Scientist: The target is the sensory rhodopsin transducer from Cytophagales, with this sequence: MMHGKTIWSFSAGRIPLNSHGPEPMFTSHDKISILNMTNRDADIAISIFYEDDREMDVKSIVVKSERLRKIRFNDLINPLPIPLDTPFSFVLVSSVPVIVQFSRVITAQRELAGIVVTPYYHPHE

The starting minibinder is: NDSGYSDEELEIIANLLLDEVLEQVAGIKAAFPSPDLRVRITVFLAGREFTFEKPIMDPGLFEDIEQRFEEILEAVLQ

Folding the sequences together gives this model.
């Protein structure tokens, strides 16, 4: 049975501005986790969209066959970094079906660390 | 279930979400093992939202997280 989709979209990106604690493990971040259950490499394009009129940004990554890859949006600096505390959405297109999950870690407070995890998919694929 | 995922896909997804949460909680606990720190975990799955909060130093923290994910999966497979 084939698992996953080739097109994913998420509208809730916003890399948290503040962090408390040692980097990089305790740094606030937005992250995607991409599972490739197929026997082929996944060539992935992630298009980033902002509220203002700046140009769309496209990130390229590969997830090897039968592998999980986790990538912080904070670390996607090519061709351009994603600014902190800036709403963004993304569309992910993969050459093979993959499963994508989004997570957010918030470490701005000394007393509370927040972790949000969610899988989204584009309902029309 | 009416999530747009098969039951098998929901099980895979729930396990991936659990693994991510366990990894992040373990990292937070290792980096900042304070009795005053709480972790709040929010899980969105199958159009539903689940939230729970525990002290980072709570005995049985990881077992409680695992049990909560079993409960979440059961709830969404209804």
């Amino acid at each position: 049975m084939m698992h996953g989709k080739t097109i994913w979209s998420f509208s809730a990106g916003r890399i948290p501005l503040n962090s408390h604690g040692p980097e990089p493990m305790f740094t606030s971040h937005d992250k995607i986790s991409i599972l490739n259950m197929t026997n082929r490499d996944a060539d992935i394009a992630i298009s980033i969209f902002y509220e203002d009129d700046r140009e769309m940004d496209v990130k390229s990554i590969v997830v090897k066959s039968e592998r999980l890859r986790k990538i912080r949006f904070n670390d996607l600096i090519n061709p351009l970094p994603i600014p902190l505390d800036t709403p963004f959405s993304f569309v992910l297109v993969s050459s093979v079906p993959v499963i994508v999950q989004f997570s957010r870690v918030i470490t701005a407070q000394r007393e509370l660390a927040g972790i949000v995890v969610t899988p989204y998919y584009h309902p029309h694929e | 279930n009416d999530s747009g995922y098969s039951d098998e896909e929901l099980e895979i997804i729930a396990n991936l979400l659990l693994d991510e949460v366990l990894e992040q909680v373990a990292g937070i606990k290792a980096a900042f093992p304070s009795p005053d720190l709480r972790v709040r975990i929010t899980v969105f799955l199958a159009g539903r939202e689940f939230t729970f909060e525990k002290p980072i130093m709570d005995p049985g923290l990881f077992e409680d997280i695992e049990q909560r994910f079993e409960e979440i999966l059961e709830a969404v497979l209804q």

Every structure and every verdict on binding here comes from computation, with no measurement behind it.

Take binder Gly4 to Val with Arg38 to Ile. Gly4, in a loop, grazes target Tyr121, while Arg38, in the first strand, pairs backbones with target Glu111 and Ala113. Is this variant a weaker or stronger partner?

Colleague: Apparently neither, by prediction, so the starting design remains the parent, the one we build on. Val4 has no lasting contact. Ile38 keeps the pairing, which needs no particular side chain, and leans on target Leu112 without evident benefit.

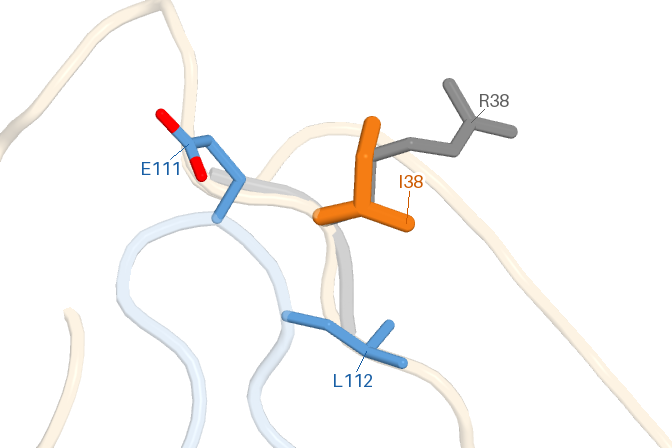
Binder Arg38 to Ile, old side chain gray and new orange, with target Glu111 and Leu112 in blue. Throughout, dashed lines are the polar contacts of just the one model drawn; the description keeps to bonds found in a majority of the models.

Scientist: On that strand, Ile41 touches target Ile115, and Phe44 lies against target Val116 and Thr118. What does Ile41 to Val with Phe44 to Ile do to the strength of the complex?

Colleague: Nothing notable is predicted, and the parent stays. Val41 hardly reaches Ile115. Ile44 loses Val116 but keeps its backbone pairing with target Val117 and adds a backbone hydrogen bond to Thr118, perhaps offsetting the reduced packing.

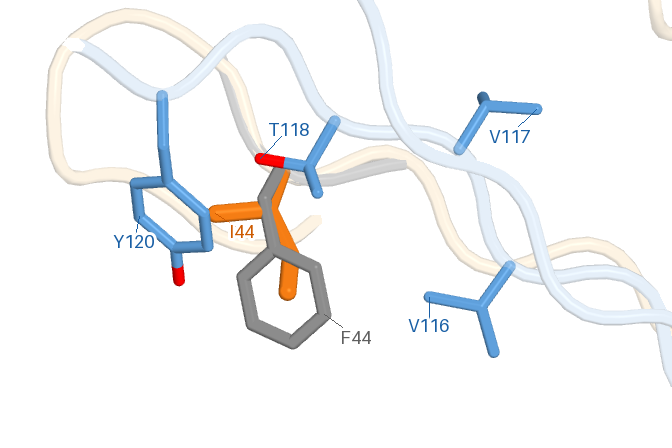
Binder Phe44 to Ile, with target Val116, Val117, Thr118 and Tyr120.

Scientist: In the binder's first helix, Ile12 rests on target His3 and Met37, and Asp19 skims target Lys70. Does Ile12 to Phe with Asp19 to Arg retain less affinity than the parent?

Colleague: No, predicted affinity is about the same, and neither is kept. Phe12 reaches target Met2, Leu35, Met37 and Ile99, while Arg19 finds no steady partner. Binder Glu9 loses target His3 and Gly4, so gains and losses may cancel.

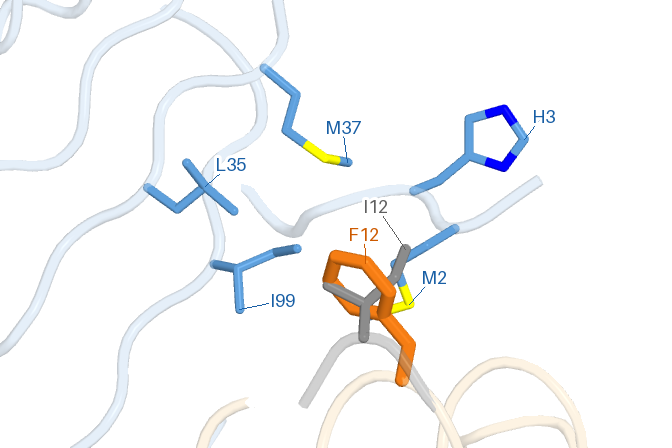
Binder Ile12 to Phe, with target Met2, His3, Leu35, Met37 and Ile99.

Scientist: Binder Leu17, in the helix, contacts target Gln101, Val117, Thr118 and Pro119, and binder Ile41 contacts target Ile115. How would Leu17 to Gln with Ile41 to Gln change engagement?

Colleague: It strengthens predicted engagement, and this becomes the parent. Gln17 hydrogen-bonds to Gln101 and touches target Val116, while Gln41 lies against target Gly114. The strand pairing also slips by one residue, so binder Arg38 now faces target Arg110 and Leu112. Glutamine can both pack and hydrogen-bond, which may favor this alignment, though neither mutation earns the credit alone here.

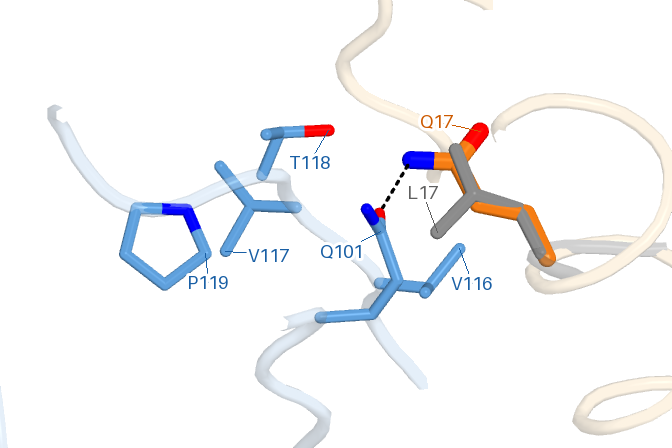
Binder Leu17 to Gln, with target Gln101, Val116, Val117, Thr118 and Pro119.

Scientist: Binder Leu16 sits among target Leu35, Leu68, Ile99 and Gln101. A helical turn along, Glu20 forms salt bridges with target Lys31 and Lys70. Briefly: Leu16 to Phe with Glu20 to Asp, and binding?

Colleague: The pair is predicted to impair it and is dropped. Phe16 adds target Ser33 and Ile34, and Asp20 keeps both bridges and bonds to Gln101, so the contacts don't explain the decline. The bulkier ring or the shorter acid might fit less comfortably.

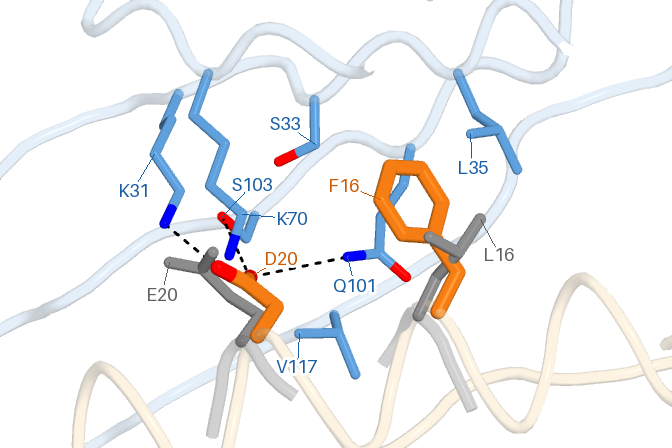
Binder Leu16 to Phe and Glu20 to Asp, with target Lys31, Ser33, Leu35, Lys70 and Gln101.

Scientist: Binder Glu20 bridges those lysines, and Asp36, in a binder loop, just brushes target Arg110. Does Glu20 to Gln with Asp36 to Asn improve binding?

Colleague: No, it is a predicted regression, so the parent stands. Gln20 trades its salt bridges for hydrogen bonds to target Ser33 and Ser103, and Asn36 still only brushes Arg110. Both mutations remove a negative charge near positive target residues, so either could be responsible.

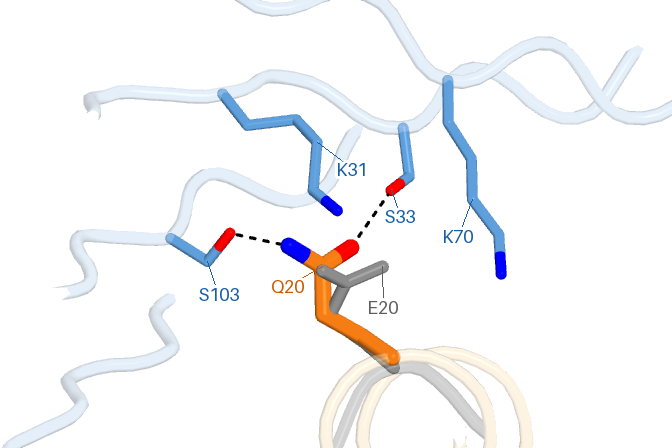
Binder Glu20 to Gln, with target Lys31, Ser33, Lys70 and Ser103.

Scientist: Late in the binder's helix, Ile28 nestles against target Met25, Phe26 and Leu112. Binder Arg38 pairs with target Arg110 and Leu112. Is the variant with Ile28 to Asn and Arg38 to Asp a weaker or stronger partner?

Colleague: Much weaker, the prediction suggests, and it is discarded. No reliable bound arrangement emerges, so there are no new contacts to read. Asparagine probably suits that greasy patch poorly, and aspartate tends to disfavor strands.

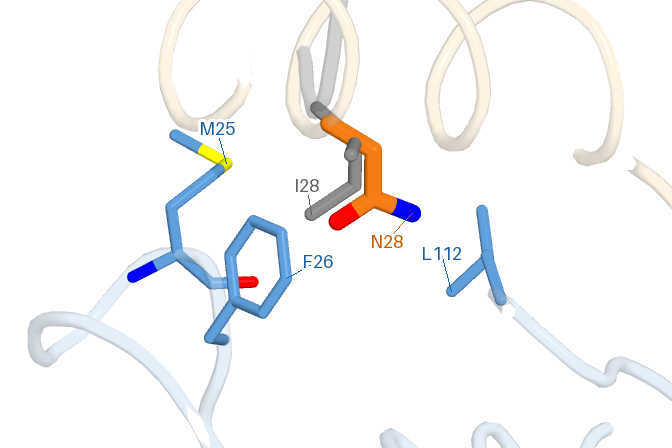
Binder Ile28 to Asn, laid onto the parent's pose, with target Met25, Phe26 and Leu112.

Scientist: Binder Asp2, in a loop, has no regular target contact. Binder Phe44 now pairs with target Val116 and touches target Val117. What does Asp2 to Pro with Phe44 to Ile do to the strength of the complex?

Colleague: It strengthens the modelled complex, and both carry forward. Pro2 stays free, while Ile44 keeps those contacts and adds target Ile115. Binder Val21 reaches Val116, and binder Gln41 bonds to the backbone of target Gly114. Branched isoleucine suits strands, but it brought no gain alongside Val41 earlier, so the new alignment or Pro2 may matter.

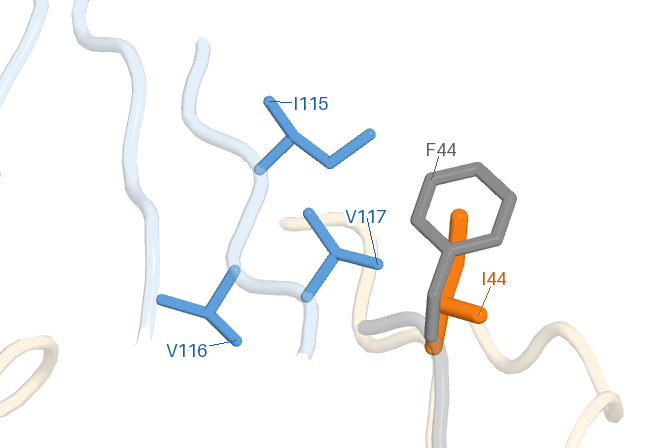
Binder Phe44 to Ile, with target Ile115, Val116 and Val117.

Scientist: Early in the binder's helix, Glu8 touches and hydrogen-bonds to target His3. Does the Glu8 to Leu variant retain less affinity than the parent?

Colleague: Yes, it is expected to retain less, so Glu8 stays. Leucine still touches His3, but its side chain cannot hydrogen-bond, which is the likely cost.

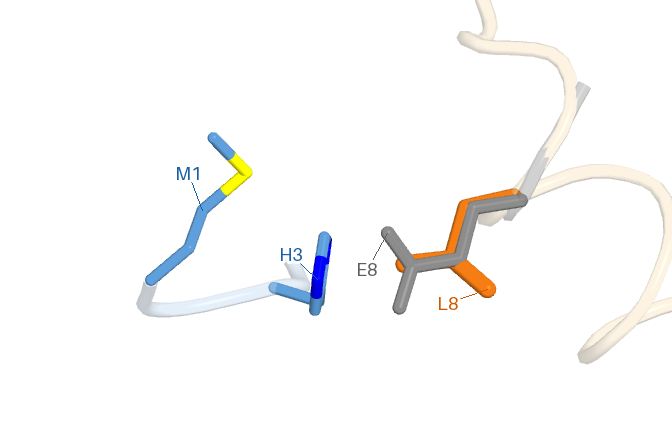
Binder Glu8 to Leu, with target Met1 and His3.

Scientist: Binder Gln41 lies against target Gly114 and bonds to its backbone. How would Gln41 to Ile, a reversion, change engagement?

Colleague: It greatly weakens predicted engagement and is not kept. Ile41 touches target Ile115 instead, the Gly114 bond disappears, and binder Gln17 loses its bond to target Gln101. Glycine leaves its backbone accessible, and an amide seems to exploit that as a hydrocarbon cannot.

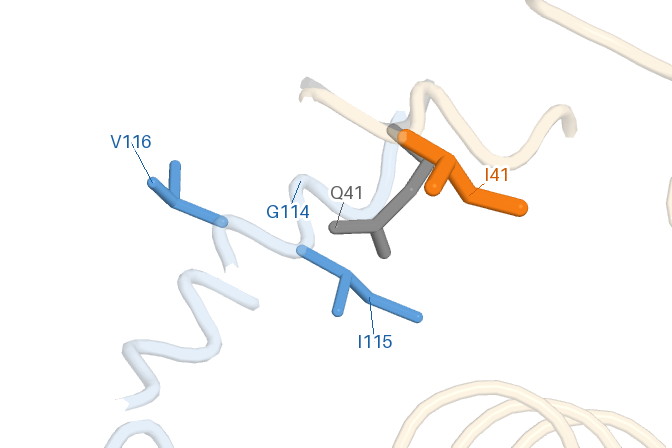
Binder Gln41 to Ile, with target Gly114, Ile115 and Val116.

Scientist: Binder Glu9 touches and bonds to target His3. On the binder's strand, Arg40 forms a salt bridge with target Glu111 and pairs with target Leu112 and Gly114. Briefly: Glu9 to Asp with Arg40 to His, and binding?

Colleague: They impair it sharply in the prediction, so both are dropped. Asp9 keeps the hydrogen bond without the packing, and His40 keeps only the backbone pairing. Binder Glu8 also loses its bond to His3. Shorter reach at either position, or the missing positive charge, could explain it.

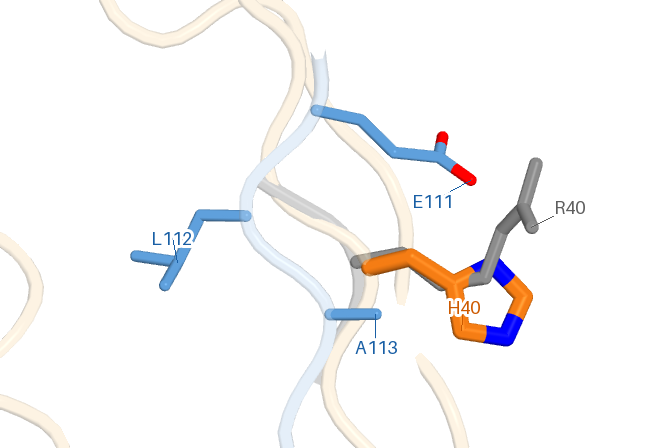
Binder Arg40 to His, with target Glu111, Leu112 and Ala113.

Scientist: In this parent, binder Asp36 rests against target Arg110. Is Asp36 to Asn alone an improvement in binding?

Colleague: No, a computed regression, and Asp36 remains. Asn36 scarcely meets Arg110, and binder Val21 loses target Val116. Since the two side chains are nearly the same size, the charge is probably what counts.

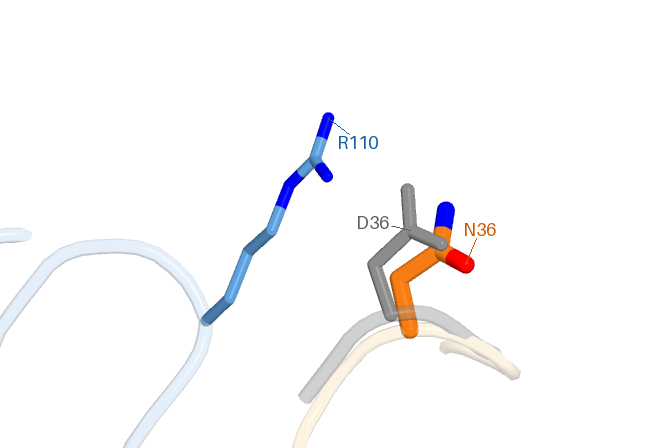
Binder Asp36 to Asn, with target Arg110.

Scientist: In the loop after the binder's helix, Phe32 leans on target Phe26. Is the Phe32 to Glu variant a weaker or stronger partner?

Colleague: Stronger, it appears from the prediction, and it becomes the parent. Glu32 has no persistent target contact, so direct contacts don't explain the gain. A close approach between binder Glu53 and target Glu111 disappears, which may relieve some repulsion.

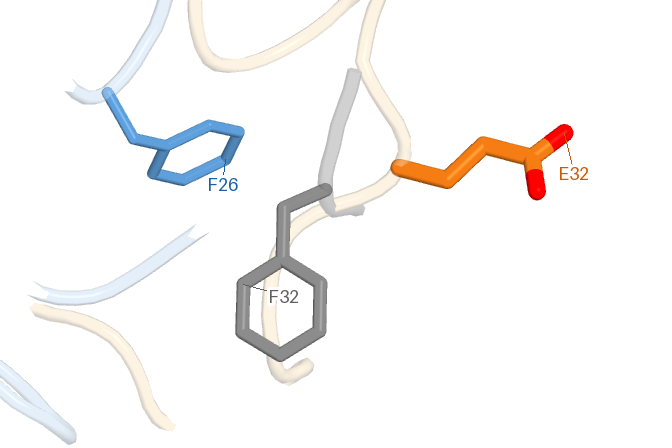
Binder Phe32 to Glu, with target Phe26.

Scientist: Binder Ile13 lightly touches target Ile99, Gln101 and Thr118, while binder Gln17 bonds to Gln101 and meets target Val116. What does Ile13 to Ser with Gln17 to Phe do to the strength of the complex?

Colleague: It greatly weakens the modelled complex, so the parent holds. Ser13 makes only glancing contact. Phe17 adds target Val117 but gives up the hydrogen bond, and binder Asp19 loses a salt bridge to target Lys70. The ring may unseat the helix, or serine may destabilize it.

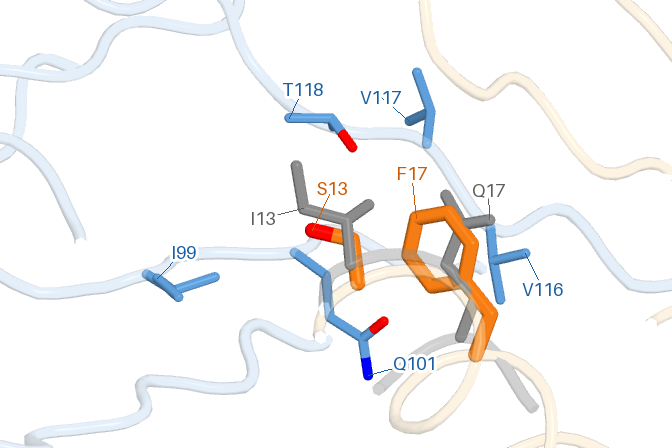
Binder Ile13 to Ser and Gln17 to Phe, with target Ile99, Gln101, Val116, Val117 and Thr118.

Scientist: Binder Arg38 and Arg40 pair along target Arg110, Leu112 and Gly114, with Arg40 also bridging to target Glu111. Does Arg38 to Tyr with Arg40 to Met retain less affinity than the parent?

Colleague: Yes, far less is predicted, and neither is kept. The binder cannot be placed with any certainty. Removing two positive charges near Glu111 is a plausible cause.

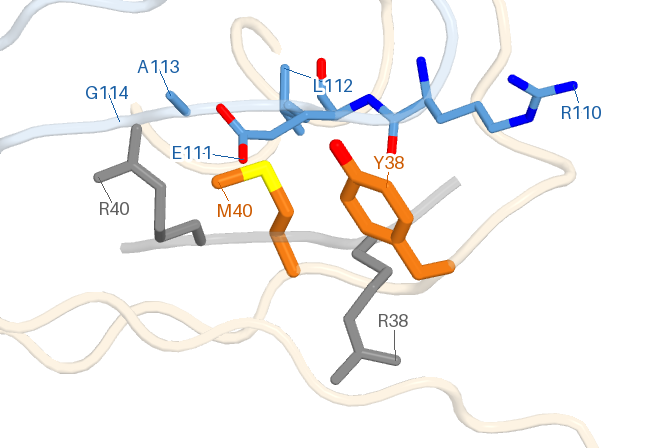
Binder Arg38 to Tyr and Arg40 to Met, laid onto the parent's pose, with target Arg110 through Gly114.

Scientist: Suppose only binder Arg40, the partner of target Glu111, changes. How would Arg40 to Tyr affect engagement?

Colleague: It severely weakens computed engagement, again leaving no trustworthy pose, so Arg40 stays. Changing this position is enough by itself. Histidine, methionine and tyrosine all lack arginine's long, reliably positive side chain, which points to the salt bridge.

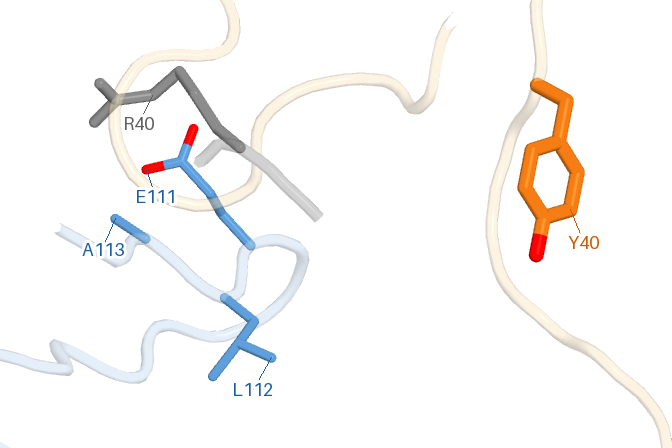
Binder Arg40 to Tyr, laid onto the parent's pose, with target Glu111, Leu112 and Ala113.

Scientist: Binder Glu9 touches target His3, and Leu37, just before the binder's strand, touches target Arg110 and Glu111. Does Glu9 to His with Leu37 to Ile represent an improvement in binding?

Colleague: No, a large predicted regression, and it is set aside. His9 bonds to His3 and the backbone of target Gly4, and Ile37 keeps both neighbors. Binder Val21 loses target Val116, but the contacts hardly account for so large a fall.

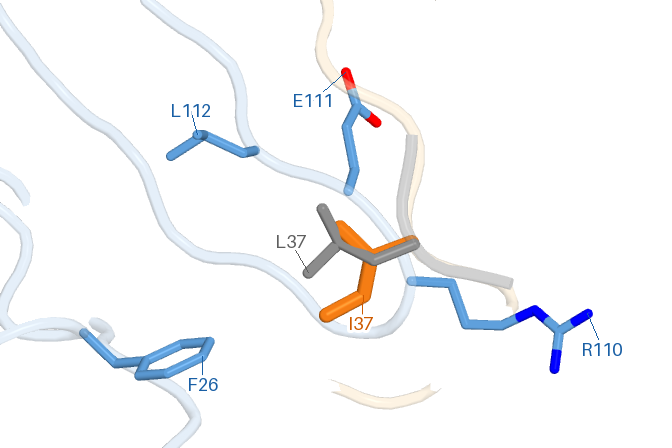
Binder Leu37 to Ile, with target Phe26, Arg110, Glu111 and Leu112.

Scientist: Binder Leu16 covers target Leu35, Leu68, Ile99 and Gln101, and binder Ile28 covers target Met25, Phe26 and Leu112. Does Leu16 to Val with Ile28 to Thr improve binding?

Colleague: No, predicted binding falls steeply, with no dependable pose, and the parent is unchanged. Valine is shorter than leucine and less suited to helices, and threonine is more polar than isoleucine, so either hydrophobic anchor may be compromised.

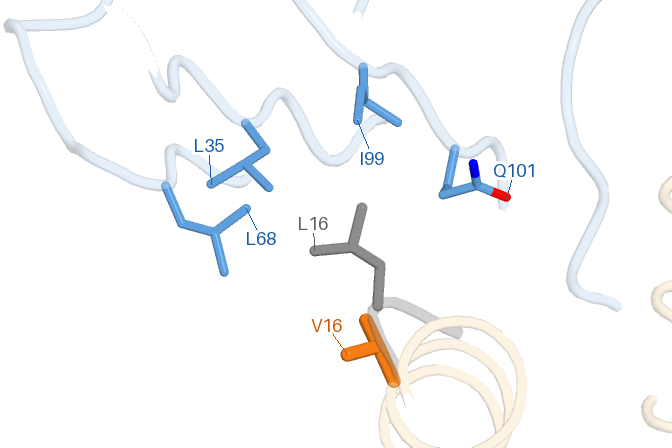
Binder Leu16 to Val, laid onto the parent's pose, with target Leu35, Leu68, Ile99 and Gln101.

Scientist: With Glu32 in the binder, its Gln41 still bonds to the backbone of target Gly114. Is the Gln41 to Ile variant a weaker or stronger partner in this setting?

Colleague: Weaker, by prediction, so Gln41 stays. Ile41 loses that bond and only grazes target Ile115, while binder Glu23 loses a salt bridge to target Lys31. The decline is smaller than before, but again suggests that the amide matters.

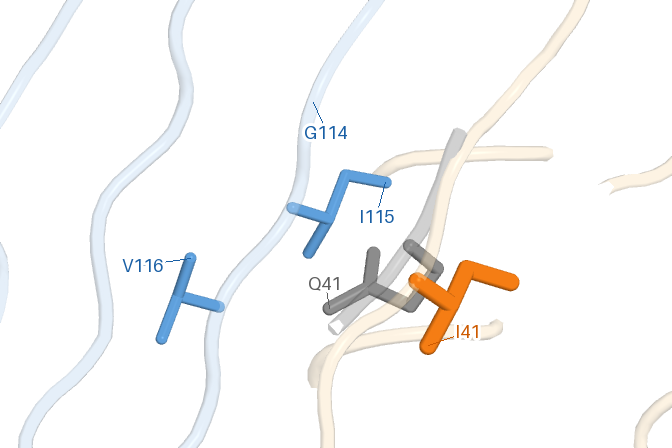
Binder Gln41 to Ile in the Glu32 parent, with target Gly114, Ile115 and Val116.

Scientist: Which design comes out best overall?

Colleague: The one carrying Asp2 to Pro, Leu17 to Gln, Phe32 to Glu, Ile41 to Gln and Phe44 to Ile. It is predicted to bind far better than the start, with a confidently modelled interface. Its sequence is: NPSGYSDEELEIIANLQLDEVLEQVAGIKAAEPSPDLRVRQTVILAGREFTFEKPIMDPGLFEDIEQRFEEILEAVLQ

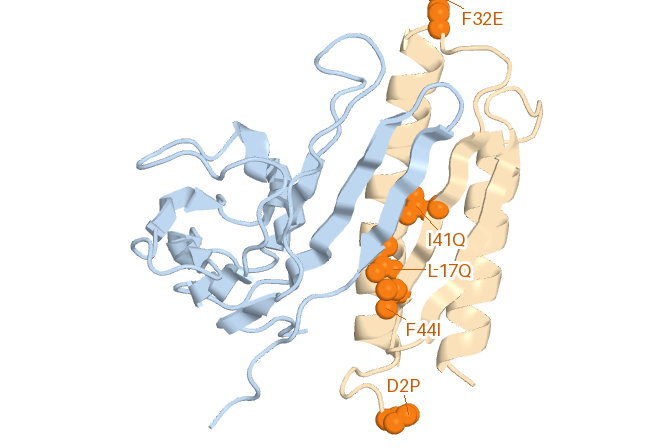
The final complex, target pale blue and binder pale orange, with side chains that differ from the start as orange spheres.

Scientist: So what does this target want from a binder?

Colleague: The predictions favor a strand paired along target Arg110 to Val116, with a helix beside it. On the binder's strand, they favor arginine at 40 for target Glu111 and glutamine at 41 for the backbone of target Gly114, with isoleucine fitting at 44. Single mutations also support acids at binder positions 8 and 36, facing target His3 and Arg110, and glutamate over phenylalanine at 32.

The other helix preferences rest on paired mutations and are less certain. They are leucine at 16 and isoleucine at 28 for the two hydrophobic patches, glutamine at 17 for target Gln101, and glutamate at 20 for target Lys31 and Lys70.

The predictions argue against neutralizing the paired charges, making the hydrophobic anchors smaller or polar, and replacing either glutamine with a greasy side chain. Nor do they reliably reward extra bulk, even when it touches more of the target.